# Mutating a nanobody against CcmA

A lone tryptophan ends the target chain shown here, and its indole ring is the largest side chain in a site made mostly of β-strands. The target is the cell shape determination protein CcmA from unclassified Desulfobacteraceae.

Target sequence: MSKKKESKNLSIIDSDLKIEGKLESKGRLVIKGTVRGSIIGETIIIAEGGNVCSDAQVASITIGGSFEGDITASNELIILSTGKCSGKASCKDLVVENGGVLNADVTW

Starting nanobody: QVQLVESGGGSVQAGGSLRLSCAASGKTFNIYTYGWFRQAPGKEREGVAALIVGSGNTYYADSVKGRFTVSLDNAKNTVYLQMNSLKPEDTALYYCAALKFNYGPGGYSYFKTYWGQGTQVTVSA

This is the structural model for those sequences.
Amino acid sequence: MSKKKESKNLSIIDSDLKIEGKLESKGRLVIKGTVRGSIIGETIIIAEGGNVCSDAQVASITIGGSFEGDITASNELIILSTGKCSGKASCKDLVVENGGVLNADVTW
Amino acid sequence: QVQLVESGGGSVQAGGSLRLSCAASGKTFNIYTYGWFRQAPGKEREGVAALIVGSGNTYYADSVKGRFTVSLDNAKNTVYLQMNSLKPEDTALYYCAALKFNYGPGGYSYFKTYWGQGTQVTVSA
């Protein structure tokens, strides 16, 4: 993985927003709405109510809503008590809070 | 808390076959994924194959797809790598890995990787 500068900027996809396409973020991205497609990012937070179906390449991702697809997380994947993750995940560290649902193949 | 012991390595001519074995012992419950990795001299360690316990889903590096097969004898906690049509570039130290699901304090769980010590595979032209 290439060396990368981290941004402190915060982006928010609010609950009524539905996006299909490619998202690229160098900072923190909070998803309360619906995203389909691909994500290239640093720190991604899928809030409760957020619904993401994508291929994601990130450093860290925290799932409090719903994710389906393929995740590559170079640092960590966290599934919160309200979170659901399905598909495939490749990550360095994976943590699941009690109540979180992991229904995905996990590899390196 | 999980020990992995590889065996079955050795020397073989190109086009030959070898079967690697990896016996898991200790606290082997909640092993989620088994994997095979390899490291050739002067190169980075790379993933070769992975098998998801339960579903049986398998994943392979492109360089070995169609030639290598990963399988599991769950009753013996032993994972295998059948290597066919071997090539000199397959020469490497082969490692078994296990990804284990562990309960932690404070109402969360985490995954941890356990590694074997490796078994040498040498393929001569």

All structures and binding outcomes here were computed, not measured. Numbering is sequential along each chain, with no antibody scheme.

In the starting model, the nanobody's CDR3 ran along target Leu94 to Asn98, CDR1 hydrogen-bonded to the backbone of target Ala104 and Val106, and CDR2 gathered around target Asp105. Side chains from CDR1, CDR3 and the framework cradled target Trp108. Each candidate was made from the best design so far, the parent sequence.

## 1. T33W, G35Y, I52Y

With T33W and G35Y in CDR1 and I52Y in CDR2, the candidate ranked far worse. Binder Thr33 had bonded to the backbone of target Val106 and rested against target Trp108, while binder Gly35 grazed that indole and Ile52 lay on target Asp105. No reliable binding mode emerged, so crowding by the new rings is only a guess.

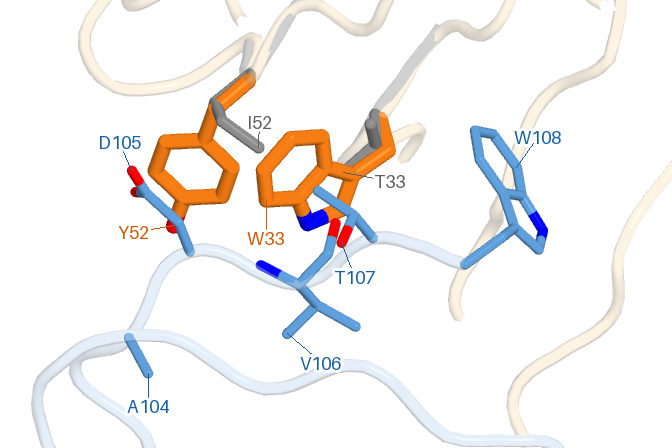
T33W and I52Y overlaid on the parent's pose beside target Ala104 to Trp108, with old side chains gray, new ones orange and target residues blue. In every panel, a dashed line is a polar contact in that particular model; the text counts only contacts that most of the models share.

## 2. Y59D

Y59D in CDR2 was expected to hurt badly. The tyrosine had spanned target Lys88, Asp105 and Thr107 and hydrogen-bonded to Asp105. Aspartate made only a salt bridge to Lys88, which apparently could not replace the ring's broad contact.

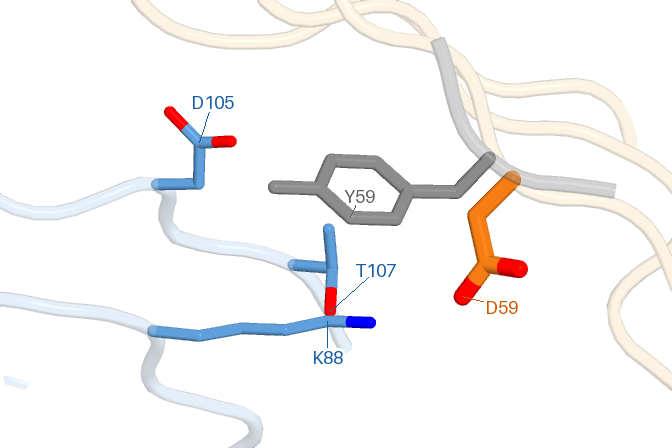
Y59D with target Lys88, Asp105 and Thr107.

## 3. F29S, I52F, Y108S, F111Y

Combining F29S (CDR1), I52F (CDR2), Y108S and F111Y (CDR3) ranked far worse. Binder Phe29 had no lasting contact, but Ile52 had touched target Asp105, Tyr108 target Val95, and Phe111 target Leu94 and Leu102. The new complex was too uncertain to assign blame.

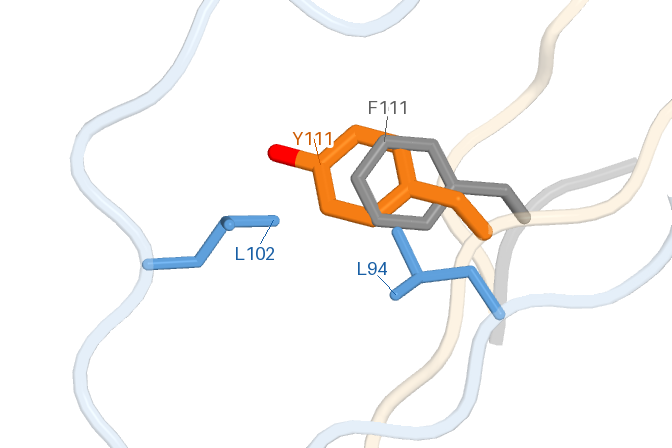
F111Y with target Leu94 and Leu102.

## 4. Y110R

Y110R in CDR3 ranked better and was carried forward. Tyrosine had only brushed target Leu94 and Val95, whereas arginine settled against Val95. Its long, flexible stem probably fitted that hydrophobic surface better than a rigid ring.

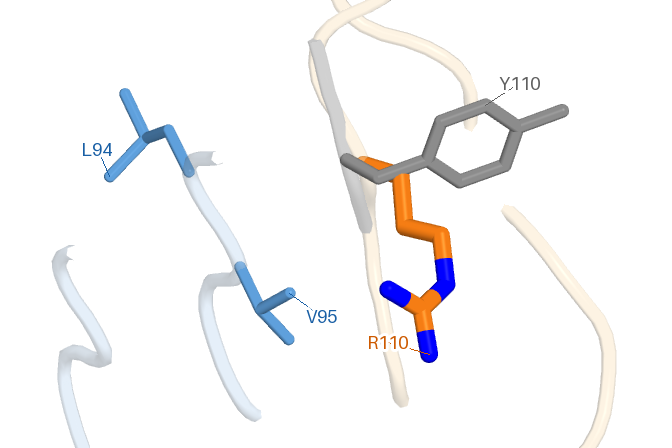
Y110R with target Leu94 and Val95.

## 5. N102E, Y108S, S109E

The CDR3 mutations N102E, Y108S and S109E ranked far below the parent sequence. Binder Tyr108 had covered target Val95 and Glu97, Ser109 had paired backbones with target Val96, and Asn102 had no persistent partner. Added glutamates might be repelled by this acidic site, but there was no dependable pose to check.

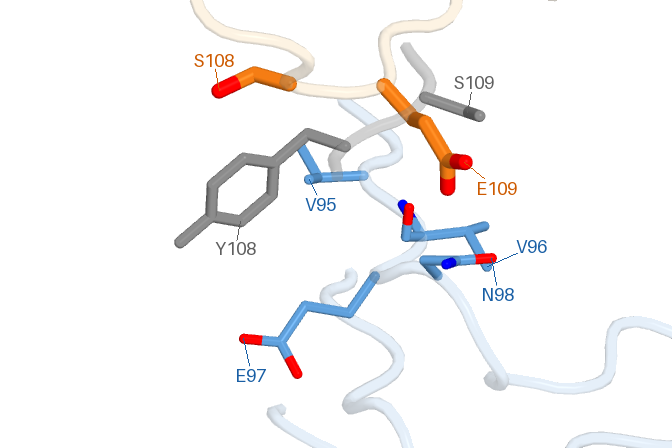
S109E and Y108S overlaid on the parent's pose along target Val95 to Asn98.

## 6. S55N, G107A, R110A

S55N in CDR2, with G107A and R110A in CDR3, was expected to hurt greatly. Binder Ser55 had skimmed target Asp105, and Gly107 had shared a backbone bond with target Asn98. Losing the arginine's contact with target Val95 may have contributed, though the nanobody could not be placed reliably.

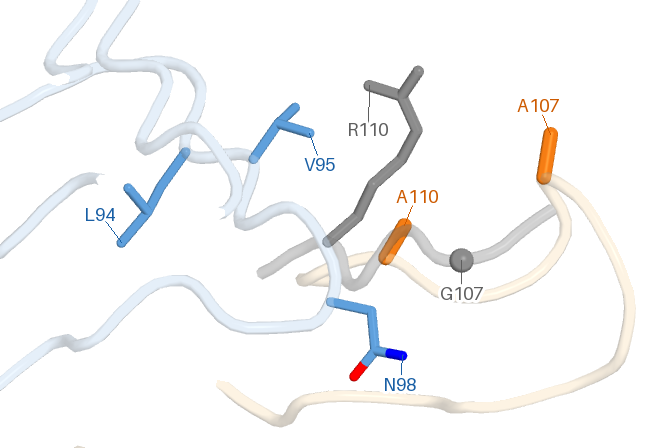
G107A and R110A overlaid on the parent's pose near target Leu94, Val95 and Asn98.

## 7. Y32H

Y32H in CDR1 ranked about the same and was not kept. Histidine, also a ring able to donate a hydrogen bond, preserved the bond to the backbone of target Ala104 and the contact with Val106. It traded target Leu102 for Asp105, seemingly an even exchange.

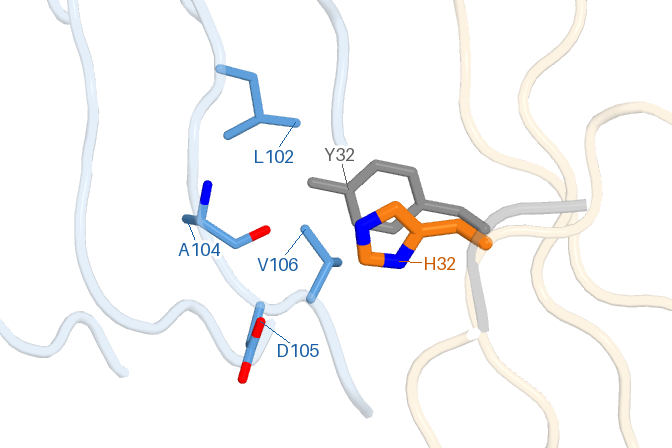
Y32H with target Leu102 and Ala104 to Val106.

## 8. S55K, N57Y, A97V, S109W

The candidate carrying S55K and N57Y in CDR2 plus A97V and S109W in CDR3 ranked far worse. Binder Asn57 had hydrogen-bonded to target Asp105, Ala97 had adjoined target Trp108, and Ser109 had paired with target Val96. Every replacement was larger, suggesting crowding, but no trustworthy complex was obtained.

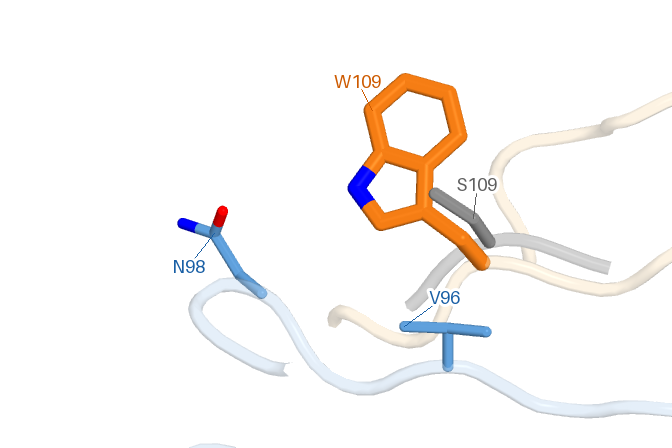
S109W with target Val96 and Asn98.

## 9. I52V, L99E, G107P, S109V

I52V in CDR2 with L99E, G107P and S109V in CDR3 also ranked far worse, leaving the pose unresolved. Chemistry suggests two suspects. Glutamate put a charge where binder Leu99 had met target Val106 and Trp108, and proline constrained the backbone that had bonded to target Asn98.

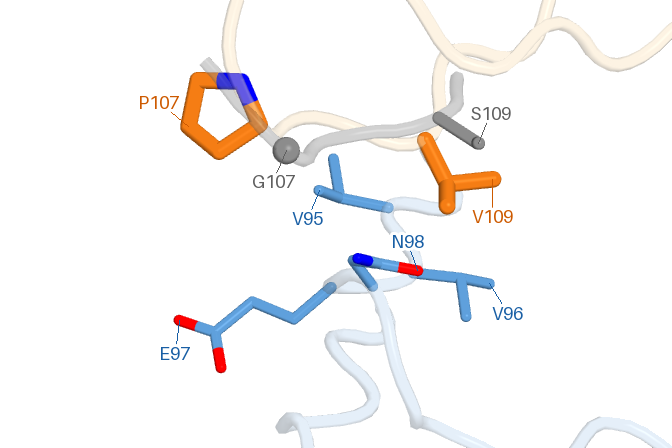
G107P and S109V overlaid on the parent's pose along target Val95 to Asn98.

## 10. F111Y

On its own, F111Y in CDR3 was expected to hurt severely. The ring still lay against target Leu94 and Leu102, but lost target Val106, and the backbone hydrogen bond with Leu94 disappeared. A hydroxyl probably fitted poorly in this hydrophobic patch and displaced the residue, which may also have affected candidate 3.

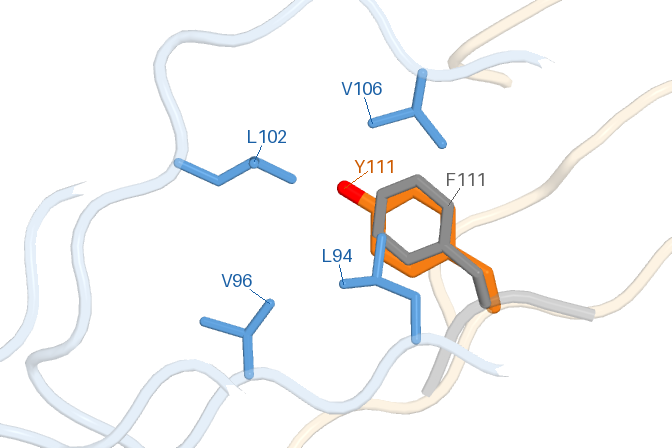
F111Y with target Leu94, Val96, Leu102 and Val106.

## 11. G104L, Y108S, S109E

G104L, Y108S and S109E in CDR3 were together expected to help, and all entered the parent sequence. Binder Ser108 gave up target Val95, stayed against target Glu97 and gained a hydrogen bond to the backbone of target Asn98. The loop's own backbone bond to Asn98 moved from binder Gly107 to Gly106. Binder Glu109 kept the pairing with target Val96, and Leu104, like the glycine before it, made no stable contact.

Candidate 5 shared Y108S and S109E, so the difference presumably lay in avoiding N102E, adding G104L, or both.

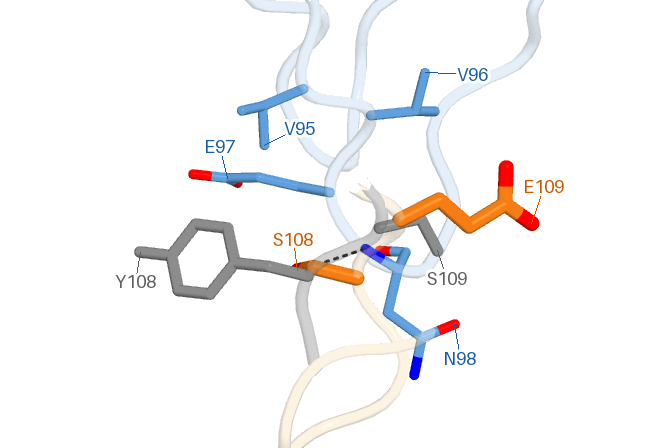
Y108S and S109E with target Val95 to Asn98.

## 12. Y32S, G106F, R110L, T113G

Y32S in CDR1 with G106F, R110L and T113G in CDR3 ranked far worse. The mutations removed the ring lying on target Val106 and the threonine side chain beside target Trp108, and altered the partners of target Asn98 and Val95. Without a credible pose, their effects could not be separated.

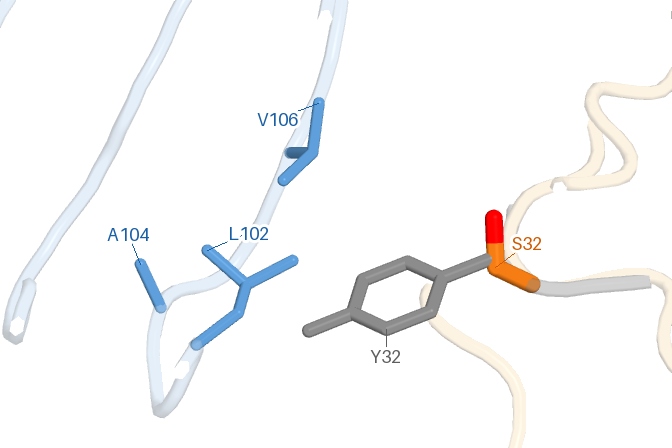
Y32S overlaid on the parent's pose near target Leu102, Ala104 and Val106.

## 13. G35N, I52H, Y59H

A far worse ranking followed G35N in CDR1 with I52H and Y59H in CDR2. Binder Ile52 and Tyr59 had both pressed against target Asp105, and Gly35 had bordered target Trp108. The histidines may have failed to reproduce that fit, although the predicted placement was too doubtful to tell.

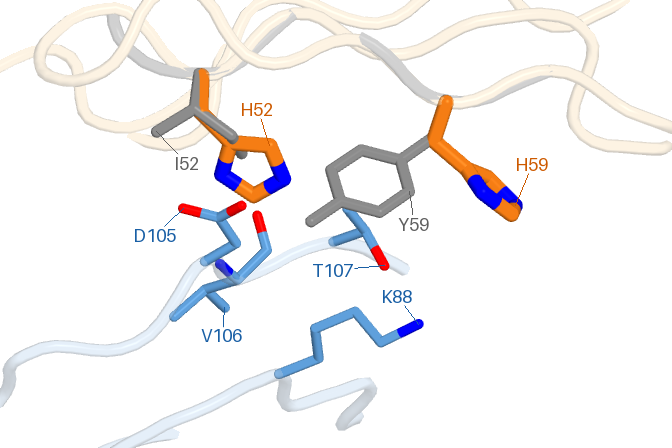
Y59H and I52H overlaid on the parent's pose near target Lys88 and Asp105 to Thr107.

## 14. Y32W, N57H, S108H

Y32W, N57H and S108H, one in each CDR, were expected to hurt substantially. Yet binder Trp32 kept the tyrosine's contacts, and His57 still bonded to target Asp105. Binder His108 regained target Val95 but lost the serine's bond to target Asn98, and the loop's backbone bond returned to binder Gly107. These modest shifts do not explain so large a drop.

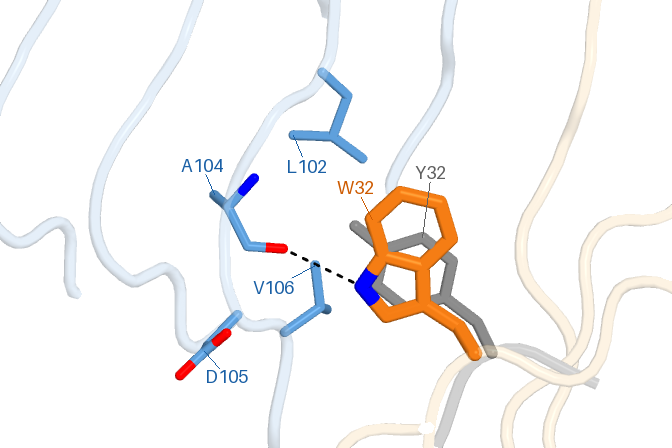
Y32W with target Leu102 and Ala104 to Val106.

## 15. Y32H, Y34L, F101A, Y103P

With Y32H and Y34L in CDR1 and F101A and Y103P in CDR3, the candidate ranked better and became the parent sequence. Binder His32 held target Ala104 and Val106 but let go of Leu102. Binder position 34 still only grazed target Trp108, and positions 101 and 103 had no consistent contact before or after. Since Y32H alone had been neutral earlier, the gain may reflect loop shape, which the contacts do not reveal.

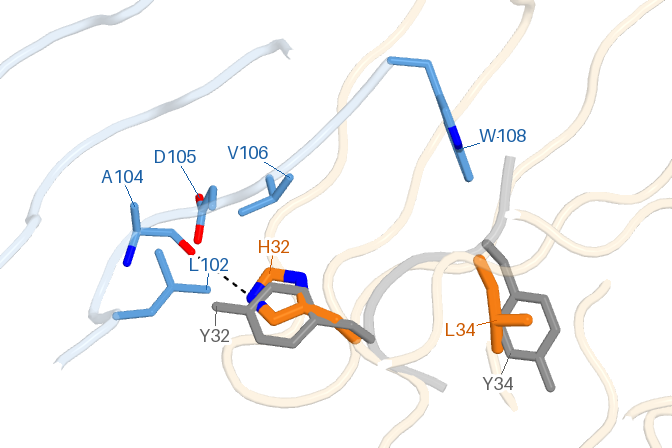
Y32H and Y34L with target Leu102, Ala104 to Val106 and Trp108.

## 16. I52Y

I52Y in CDR2 ranked worse. Tyrosine reached beyond target Asp105 to Val106 and Thr107, while binder Ser55 gained a bond to Asp105 and binder Leu99 touched Thr107. However, binder His32 lost target Ala104 and Val106, and binder Tyr59 lost target Lys88. The larger ring seemed to gain contact at its neighbours' expense.

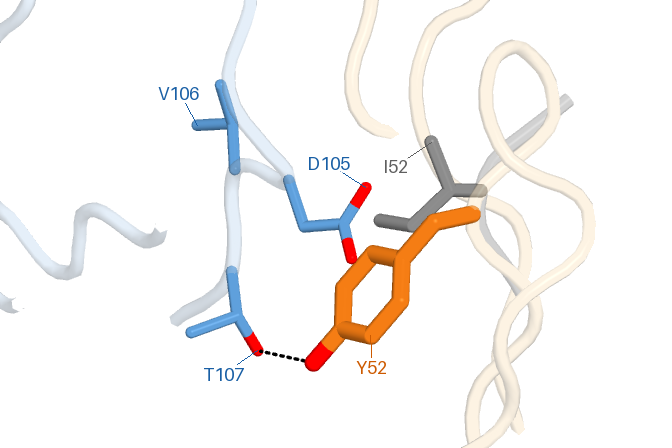
I52Y with target Asp105 to Thr107.

## 17. L34P, L99I, G106L, F111N

L34P in CDR1 with L99I, G106L and F111N in CDR3 ranked far worse, with no convincing binding mode. Asparagine removed the ring covering target Leu94 and Leu102, a plausible cause. Proline could also have disturbed the fold, and the other mutations changed partners of target Trp108 and Asn98.

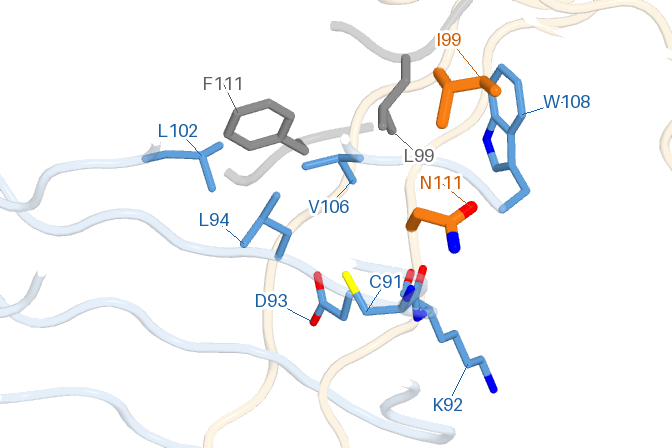
F111N and L99I overlaid on the parent's pose near target Leu94, Leu102, Val106 and Trp108.

## The resulting design

Candidate 15 was the best overall and ranked far better than the start. It carried Y32H, Y34L, F101A, Y103P, G104L, Y108S, S109E and Y110R. In its confidently predicted interface, binder Arg110 also formed a salt bridge with target Asp93.

Final sequence: QVQLVESGGGSVQAGGSLRLSCAASGKTFNIHTLGWFRQAPGKEREGVAALIVGSGNTYYADSVKGRFTVSLDNAKNTVYLQMNSLKPEDTALYYCAALKANPLPGGSERFKTYWGQGTQVTVSA

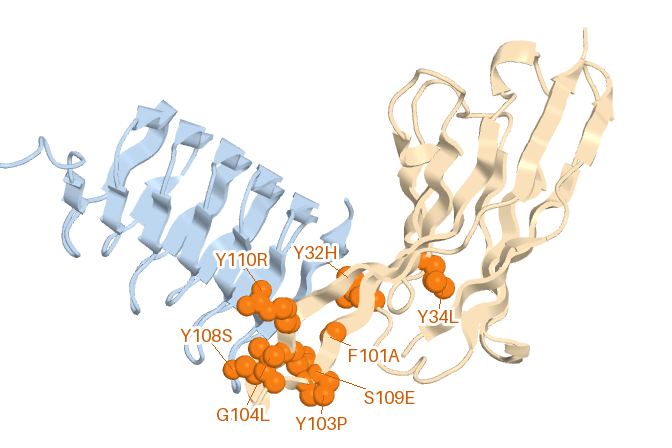
The final complex, with the target pale blue, the binder pale orange and side chains that differ from the start as orange spheres.

## What this target wants

The predictions favor a CDR3 that pairs backbones with target Leu94 and Val96 through binder positions 111 and 109. Position 111 did best as phenylalanine, and arginine at 110 suited target Val95 and Asp93. Small residues at binder 106 and 108 bonded to target Asn98, though serine's benefit was never isolated.

Around target Asp105, the models favor binder Ile52, Asn57 and Tyr59, with tyrosine or histidine at 32 to reach the backbone of target Ala104. Every improved design kept binder Thr33, Phe37, Ala97, Leu99 and Thr113 around target Trp108, which suggests a snug, uncharged lining, although none was mutated alone.

The clearest things to avoid, as predicted by single mutations in the binder, are an added hydroxyl at 111, a short acid at 59 and a bulky tyrosine at 52.